# Design review: an antibody Fv against bacterial ribosomal protein bS16

The binder covers a surface of bS16, a protein of the bacterial small ribosomal subunit, where positively charged loops border a largely hydrophobic patch formed by strands and a helix. All structures and binding effects described here are computed, and none has been tested experimentally.

Target sequence: MVKLRLKRVGKKFHAQYKIVAADARSPRDGKFIEELGHYDPHAKKLTLNKELLTKYLDQGAKPTDTVRTLLKQEQFYSNYIASKK

Starting Fv: VH: QVQLQQSGPRLVRPSQTLSLTCAISGDSVSGRGIGWSWIRQSPSRGLEWLGRTYFDSKWRNDYAVSVKSRITVNPDTSRNQFTLQLNSVTPEDTALYYCARENDDYHDDYAGAFDYWGQGTLVTVSS VL: QSALTQPASVSGSPGQSITISCTGTSSDGGILVFVNWYQQHPDKAPKVLLYENDERASGVSSRFSGSKSGNTASLTISGLQAEDQADYHCSSDDKGDTTVFGGGTKLTVL

This is the structural model for those sequences.
Amino acid sequence: MVKLRLKRVGKKFHAQYKIVAADARSPRDGKFIEELGHYDPHAKKLTLNKELLTKYLDQGAKPTDTVRTLLKQEQFYSNYIASKK
Amino acid sequence: QVQLQQSGPRLVRPSQTLSLTCAISGDSVSGRGIGWSWIRQSPSRGLEWLGRTYFDSKWRNDYAVSVKSRITVNPDTSRNQFTLQLNSVTPEDTALYYCARENDDYHDDYAGAFDYWGQGTLVTVSS
Amino acid sequence: QSALTQPASVSGSPGQSITISCTGTSSDGGILVFVNWYQQHPDKAPKVLLYENDERASGVSSRFSGSKSGNTASLTISGLQAEDQADYHCSSDDKGDTTVFGGGTKLTVL
Repeated sequence: MVKLRLKRVGKKFHAQYKIVAADARSPRDGKFIEELGHYDPHAKKLTLNKELLTKYLDQGAKPTDTVRTLLKQEQFYSNYIASKK
Repeated sequence: QVQLQQSGPRLVRPSQTLSLTCAISGDSVSGRGIGWSWIRQSPSRGLEWLGRTYFDSKWRNDYAVSVKSRITVNPDTSRNQFTLQLNSVTPEDTALYYCARENDDYHDDYAGAFDYWGQGTLVTVSS
Repeated sequence: QSALTQPASVSGSPGQSITISCTGTSSDGGILVFVNWYQQHPDKAPKVLLYENDERASGVSSRFSGSKSGNTASLTISGLQAEDQADYHCSSDDKGDTTVFGGGTKLTVL
């Protein structure tokens, strides 16, 4: 099962995050399939690859709760759900 | 085995400076991916993170907003220790003070857990 | 700055399960990403139980598990034992650079 989850990156004590597609059994900071976005919690800046996100969601990938919250802030998740009518 | 041993006075007068030392064995104060923090505990406020020091190209500090104007955390590489200085103390600074190691390097997906703690020093601020 | 809210106390009987919540608030719109959990027995320093929401520290029993939903993290202790009676603290970073703790929860095993 493919998950959409956060991977911690950045400098020591100044966390940043990648949004990644990864196998659910992979370690959190380990190997992942593809990078889908970036979140800077200090600047509150979210960058999304909407085409890849749609691809993985259409294939049944499950976002973690935190990723879903981020996608809702950009209204991406609401638009995606609406597009499935 | 990493061990943190605290020392310093247990009674401090109001308006003076509280100074504590944390000696490190089994690790280096300048260790890569490692931070060194002071945390205090009181019945009314629970655990409070005060600040850290760490080495990343140079020595850096992060401090809690509540104490930022009064706190300094310094490394001492020659003695393999780090210190807390808290200026202008009041009775509200009475607490059990801990030093702790923040691990930020050896885990693929962790977020700065405190994996080793000193024994604690109860500091009383009173006249 | 963010705050983490925990219940002041919880109780349970041996063999039961209990859950301790840790809810984040942020006046600047930040999101609770990762939460760590600590156990503290009387007169002892805290000990890390879980990091990054649900990863167990080395030597920690699988009876301790964690989860996060929205801005609420949860620590669940199953199969309660007398030695689980302790204080429990959550922590998280604030904006990726400072640390905040919850107010702590006293667990009583009846």

Binder residues carry HC (heavy chain) or LC (light chain), and numbering is sequential along each chain.

In the starting model, the heavy chain gathers around target K12 and F13, and HC D104 forms a salt bridge with target R8. CDR-L1 rests on target Y17 and L70, CDR-L2 meets target R28, and CDR-L3 reaches target H14 and H42. Each mutant is built from and compared with the template, the best design up to that point.

## 1. LC F34M/D54G

LC F34 in CDR-L1 lies against target Y17, while LC D54 in CDR-L2 forms a salt bridge with target R28. With methionine and glycine in their places, predicted affinity decreases, and the starting Fv remains the template.

The mutant cannot be placed reliably on the target. Losing either the aromatic ring or the charge pair could be responsible, but their effects cannot be separated.

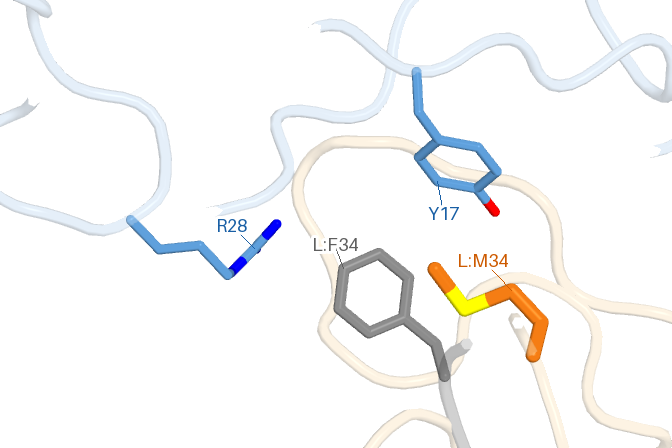
LC F34M with target Y17 and R28; close-ups show the old side chain in gray, the new one in orange and target residues in blue. In every panel, a dashed line is a polar contact in that particular model; a bond that most other predictions lack is treated as absent in the text.

## 2. LC V33L

LC V33 in CDR-L1 contacts target Y17, and leucine lengthens it by one carbon. The mutant ranks higher and becomes the template.

LC L33 nestles among target L6, Y17, Y39, T66 and L70, and its backbone hydrogen-bonds to T66. Neighboring LC F34 also gains contact with target L6. The longer nonpolar side chain probably fills a hydrophobic patch that valine reaches only at the edge.

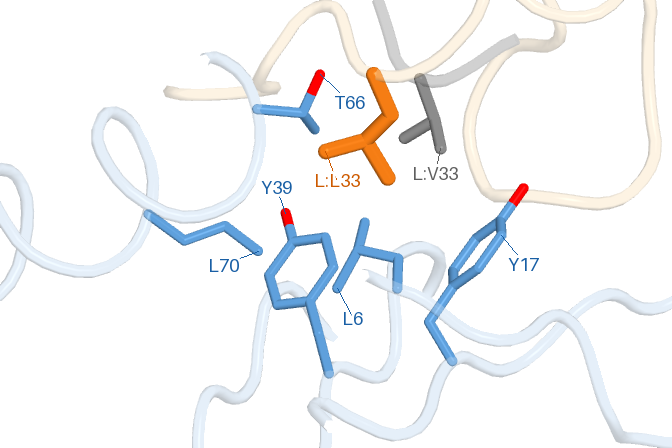
LC V33L with target L6, Y17, Y39, T66 and L70.

## 3. LC L33N

Asparagine replaces the leucine seated among target L6, Y17, Y39, T66 and L70. Predicted affinity decreases sharply, so LC L33 stays.

Modeling yields no trustworthy arrangement of the complex. Asparagine is close to leucine in size, which points to polarity as the likely problem: burying an amide is costly without hydrogen-bond partners to replace water.

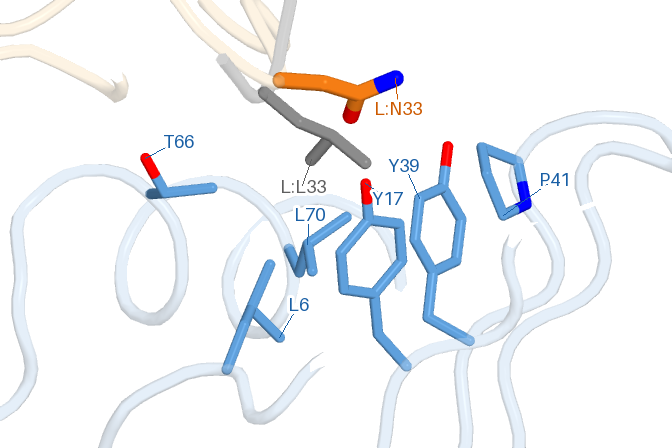
LC L33N with target L6, Y17, Y39, P41, T66 and L70.

## 4. HC Y106D

In the template, HC Y106 in CDR-H3 leans on target R8 and hydrogen-bonds to the backbone of target V9. The aspartate mutant ranks about level and is not carried forward.

HC D106 makes no consistent target contact, and LC K68 loses its packing against target T66. The contacts do not explain why these losses cost so little.

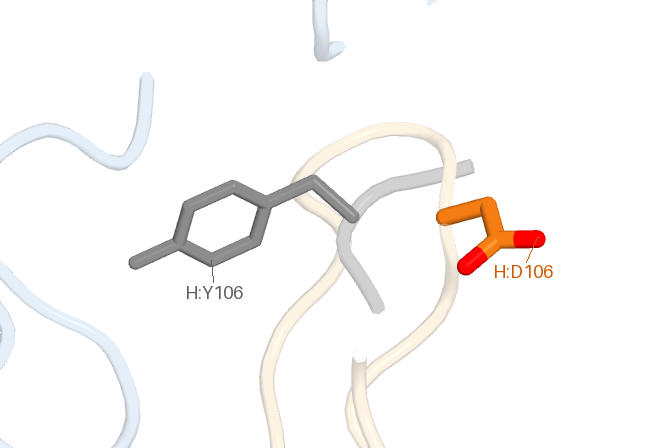
HC Y106D, with the old binder laid onto the new pose and no target residue close enough to draw.

## 5. HC Y106P

The same tyrosine, with its contacts to target R8 and V9, now becomes proline. Predicted affinity is essentially unchanged, and the template keeps tyrosine.

HC P106 only grazes target D29. Since two very different replacements are tolerated, the tyrosine side chain probably contributes little net binding energy in this template.

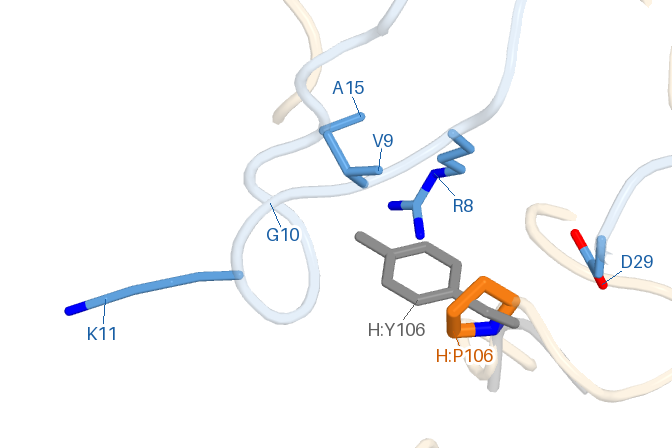
HC Y106P with nearby target residues, including R8, V9 and D29.

## 6. LC D54E

LC D54 pairs with target R28 in the starting Fv but has no stable partner in the current template. Extending it to glutamate has no clear effect in silico, and aspartate is retained.

LC E54 finds no lasting contact either. The charge is preserved, and the extra reach apparently adds nothing.

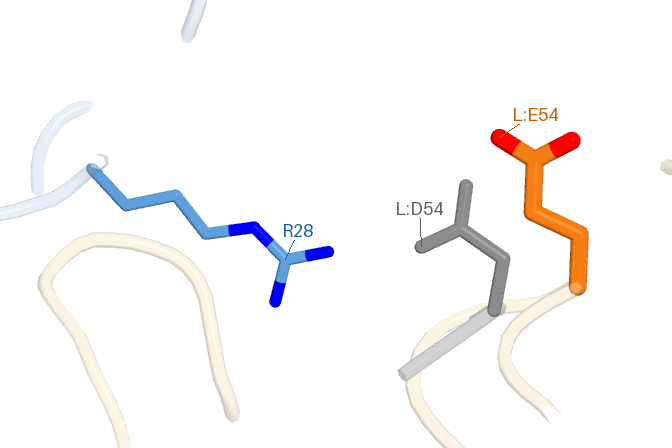
LC D54E with target R28.

## 7. LC E55Q

LC E55 in CDR-L2 lies against target R28 and forms a salt bridge with it. Glutamine, similar in shape but neutral, leaves the ranking about the same, and the template stands.

LC Q55 has no persistent target contact. The lost bridge may be worth little, as is common when charged groups are nearly as well satisfied by water.

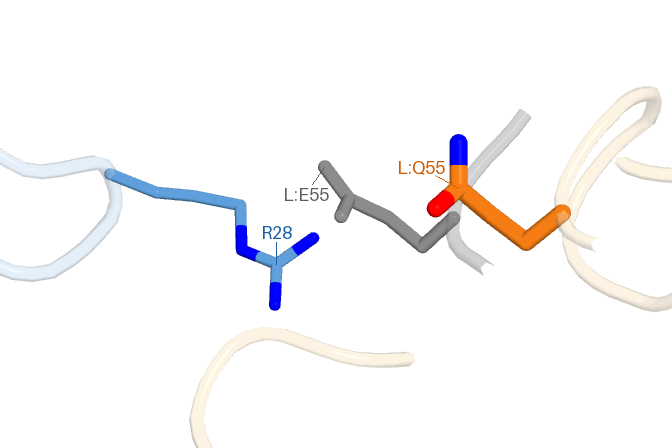
LC E55Q with target R28.

## 8. HC G112S

HC G112 in CDR-H3 makes marginal contact with target R8, and serine adds a small polar side chain. The mutant performs much like the template in silico and is set aside.

HC S112 brushes target R8 and F13. Elsewhere, HC R32 approaches the like-charged target K12, while LC I31 and LC K68 lose packing against target L70 and T66, respectively. Serine seems to fit without adding a useful interaction.

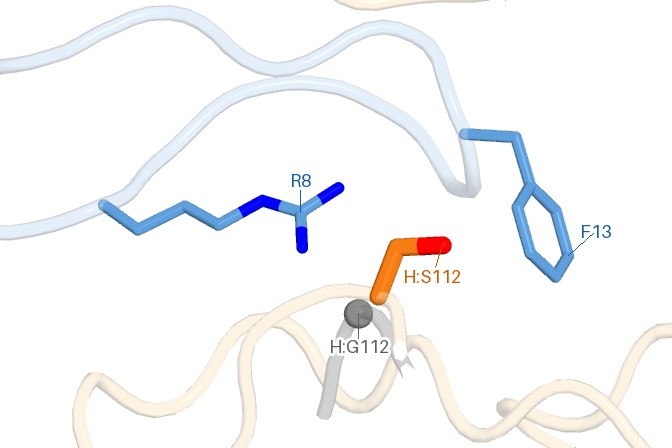
HC G112S with target R8 and F13.

## 9. LC D94Y/K95N

In CDR-L3, LC D94 has no regular target partner, while LC K95 rests on target H42, close to the positive charge of target K44. Changing them to tyrosine and asparagine is predicted to improve binding, and both mutations enter the template.

The new contacts are light: LC Y94 with target P41, and LC N95 with target P41, H42 and K44. CDR-L1 also resettles, with LC I31 gaining target Y39 and LC F34 gaining target T66, while the LC L33 hydrogen bond and LC K68 packing to T66 disappear. Relief of repulsion between the lysines is a plausible reason, though neither mutation is tested alone.

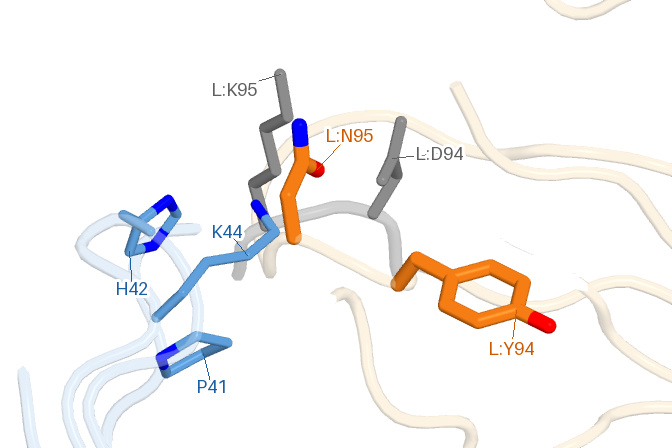
LC D94Y/K95N with target P41, H42 and K44.

## 10. HC E102Q/LC D97N

Two acids become amides: HC E102, which sits against target F13, and LC D97, which skims target F13 and H42. Predicted affinity holds steady, and neither mutation is adopted.

HC Q102 still contacts target F13, LC N97 lightly meets target F13, H14 and H42, and LC L33 gains target T69. Neither negative charge appears essential.

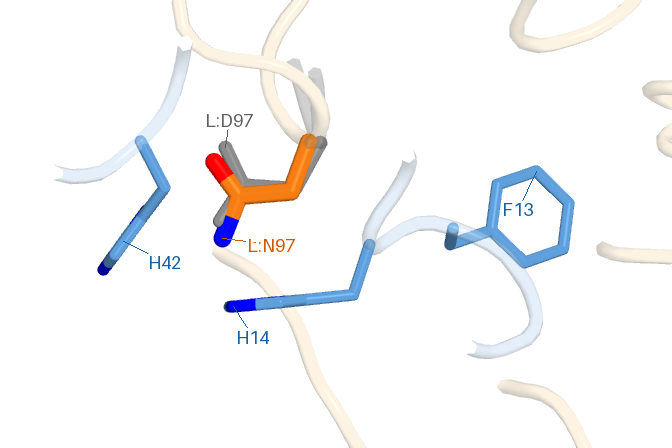
LC D97N with target F13, H14 and H42.

## 11. HC I34W/E102V

HC I34 in CDR-H1, at the fringe of target K12 and F13, becomes tryptophan, and HC E102, against F13, becomes valine. The mutant ranks alongside the template, which is kept.

HC W34 stays peripheral despite its bulk, and HC V102 maintains the contact with target F13, suggesting that varied side chains can supply it. Gains elsewhere, between HC H107 and target D29, LC I31 and target Y39, and LC L33 and target T69, bring no evident benefit.

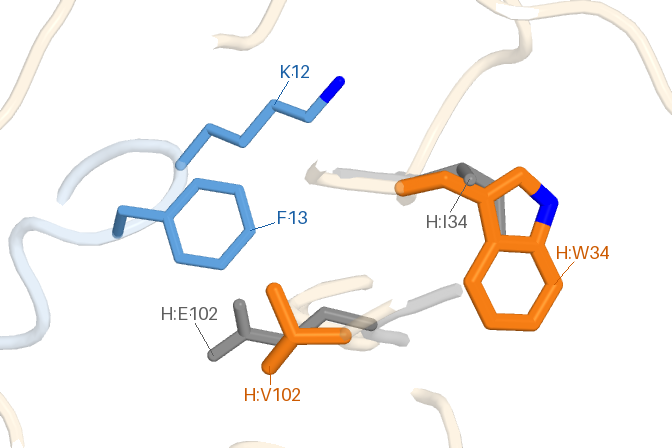
HC I34W/E102V with target K12 and F13.

## 12. HC A111Y

HC A111 in CDR-H3 only just reaches target R8. The tyrosine mutant outperforms the template in silico and takes its place.

HC Y111 hydrogen-bonds to target R8 and Y17, probably because it carries a hydroxyl across a gap that alanine leaves open. HC D62 gains a hydrogen bond to target H14, and HC Y106 one to the backbone of target L6. A like-charge approach between HC R60 and target K11 disappears, which may also help. In exchange, LC L33 loses target T66 and LC K68 loses a salt bridge with target D65.

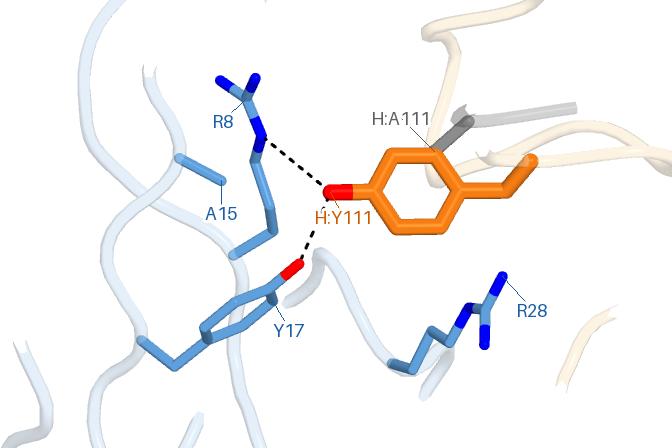
HC A111Y with target R8, A15, Y17 and R28.

## 13. LC L33Q

LC L33 now sits against target Y17, Y39 and L70. Substituting glutamine is predicted to impair binding severely, and leucine is retained.

No dependable model of the complex emerges. Glutamine is longer than asparagine yet also fares badly, strengthening the inference that this patch needs a nonpolar side chain.

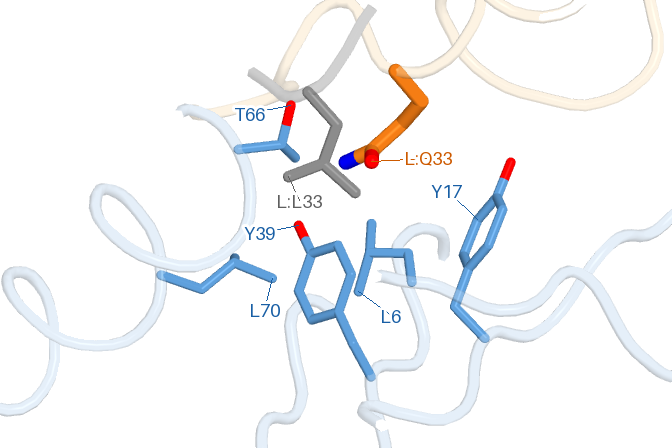
LC L33Q with target L6, Y17, Y39, T66 and L70.

## 14. HC R32T

HC R32 in CDR-H1 has a glancing contact with target K12, and threonine removes its positive charge. The ranking hardly moves, so the template is unchanged.

HC T32 is just as peripheral to target K12. Any repulsion from the arginine is probably too weak to matter.

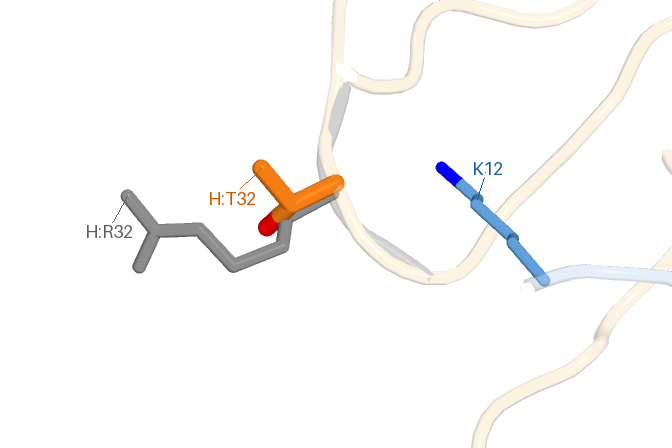
HC R32T with target K12.

## 15. LC Y94Q

In this template LC Y94 lies along target K44. With glutamine there, predicted affinity stays about the same, and tyrosine remains.

LC Q94 holds no consistent contact, so the ring appears dispensable. The earlier gain from LC D94Y/K95N may therefore owe more to removing the aspartate or replacing the lysine.

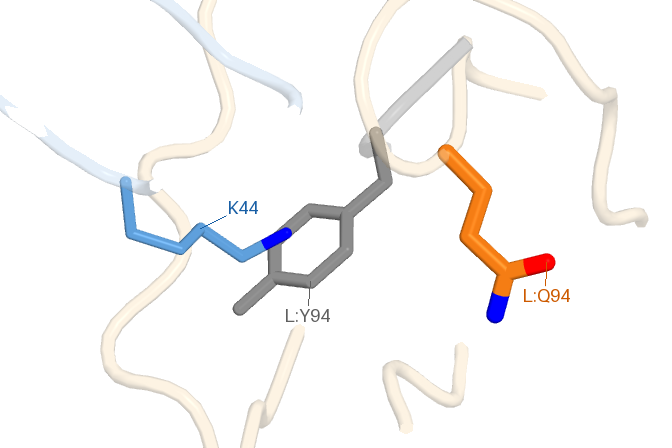
LC Y94Q with target K44.

## 16. LC E52Q

LC E52 in CDR-L2 forms a salt bridge with target R28 in the current template. The glutamine mutant underperforms in silico and is dropped.

LC Q52 has no stable target partner, and HC Y106 loses contact with target K7. Because the side chain's shape is nearly preserved, the missing charge is the likely cause. The same substitution at LC E55 is neutral in an earlier template, so modeled salt bridges to one arginine need not be equally valuable.

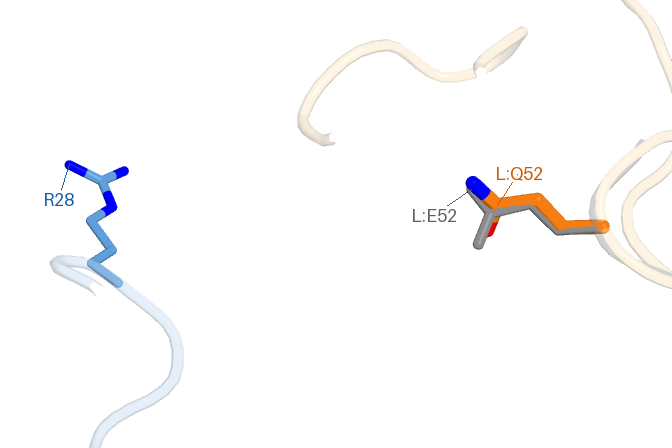
LC E52Q with target R28.

## 17. LC Y94R/G96N

Arginine replaces LC Y94 beside target K44, and asparagine replaces LC G96, which lightly touches target F13, H14, A15, P41 and H42. The mutant ranks far lower, and neither mutation is kept.

LC R94 grazes target P41, and LC N96 grazes target P41 and H42. HC D62 loses packing against target H14, although HC Y54 gains a hydrogen bond to it and HC Y111 packs against target R8. Arginine may restore repulsion near target K44, or the loop may need glycine's small size and flexibility. The mutant does not distinguish these explanations.

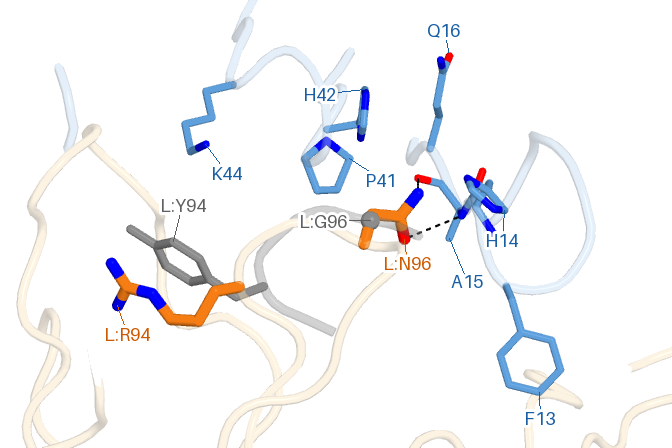
LC Y94R/G96N with target residues including F13, H14, A15, P41, H42 and K44.

## The best design

The best design comes from mutant 12 and combines HC A111Y with LC V33L/D94Y/K95N. It ranks far higher than the starting Fv, and its interface is predicted with confidence.

Final Fv: VH: QVQLQQSGPRLVRPSQTLSLTCAISGDSVSGRGIGWSWIRQSPSRGLEWLGRTYFDSKWRNDYAVSVKSRITVNPDTSRNQFTLQLNSVTPEDTALYYCARENDDYHDDYYGAFDYWGQGTLVTVSS VL: QSALTQPASVSGSPGQSITISCTGTSSDGGILLFVNWYQQHPDKAPKVLLYENDERASGVSSRFSGSKSGNTASLTISGLQAEDQADYHCSSDYNGDTTVFGGGTKLTVL

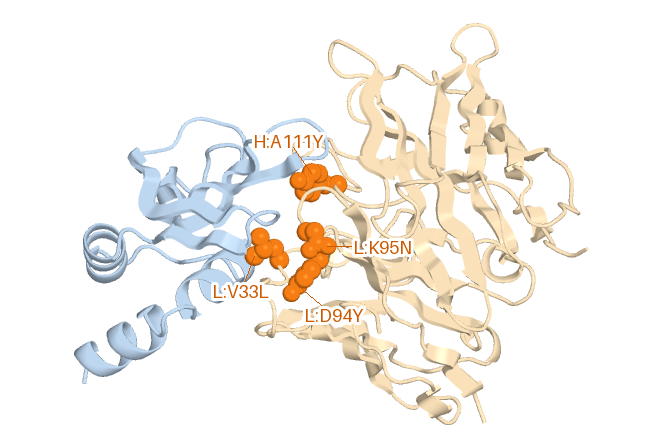
The whole final complex, with the target in pale blue, the binder in pale orange and side chains that differ from the start as orange spheres.

## What this target wants from a binder

The predictions most clearly favor a nonpolar side chain against target Y17, Y39 and L70. Leucine at LC 33 outperforms valine, with LC I31 and LC F34 covering the surrounding patch. They also favor partners for the target's arginines: tyrosine at HC 111 linking target R8 and Y17, and a negative charge at LC 52 facing target R28.

In the final model, HC R52, Y54, F55, D56 and D104 enclose the target's K12–F13 loop, with HC D104 also pairing with target R8. None of these binder residues is mutated, so their importance is inferred from structure alone. Near target K44, the predictions lean toward neutral residues at LC 94 and 95, with glycine retained at LC 96, though that evidence comes mainly from paired mutations.

HC 32, 34, 102, 106 and 112 and LC 55 tolerate the substitutions tried without predicted gain. The changes to avoid are polar amides at LC 33, neutralizing LC E52, and the combinations LC F34M/D54G and LC Y94R/G96N.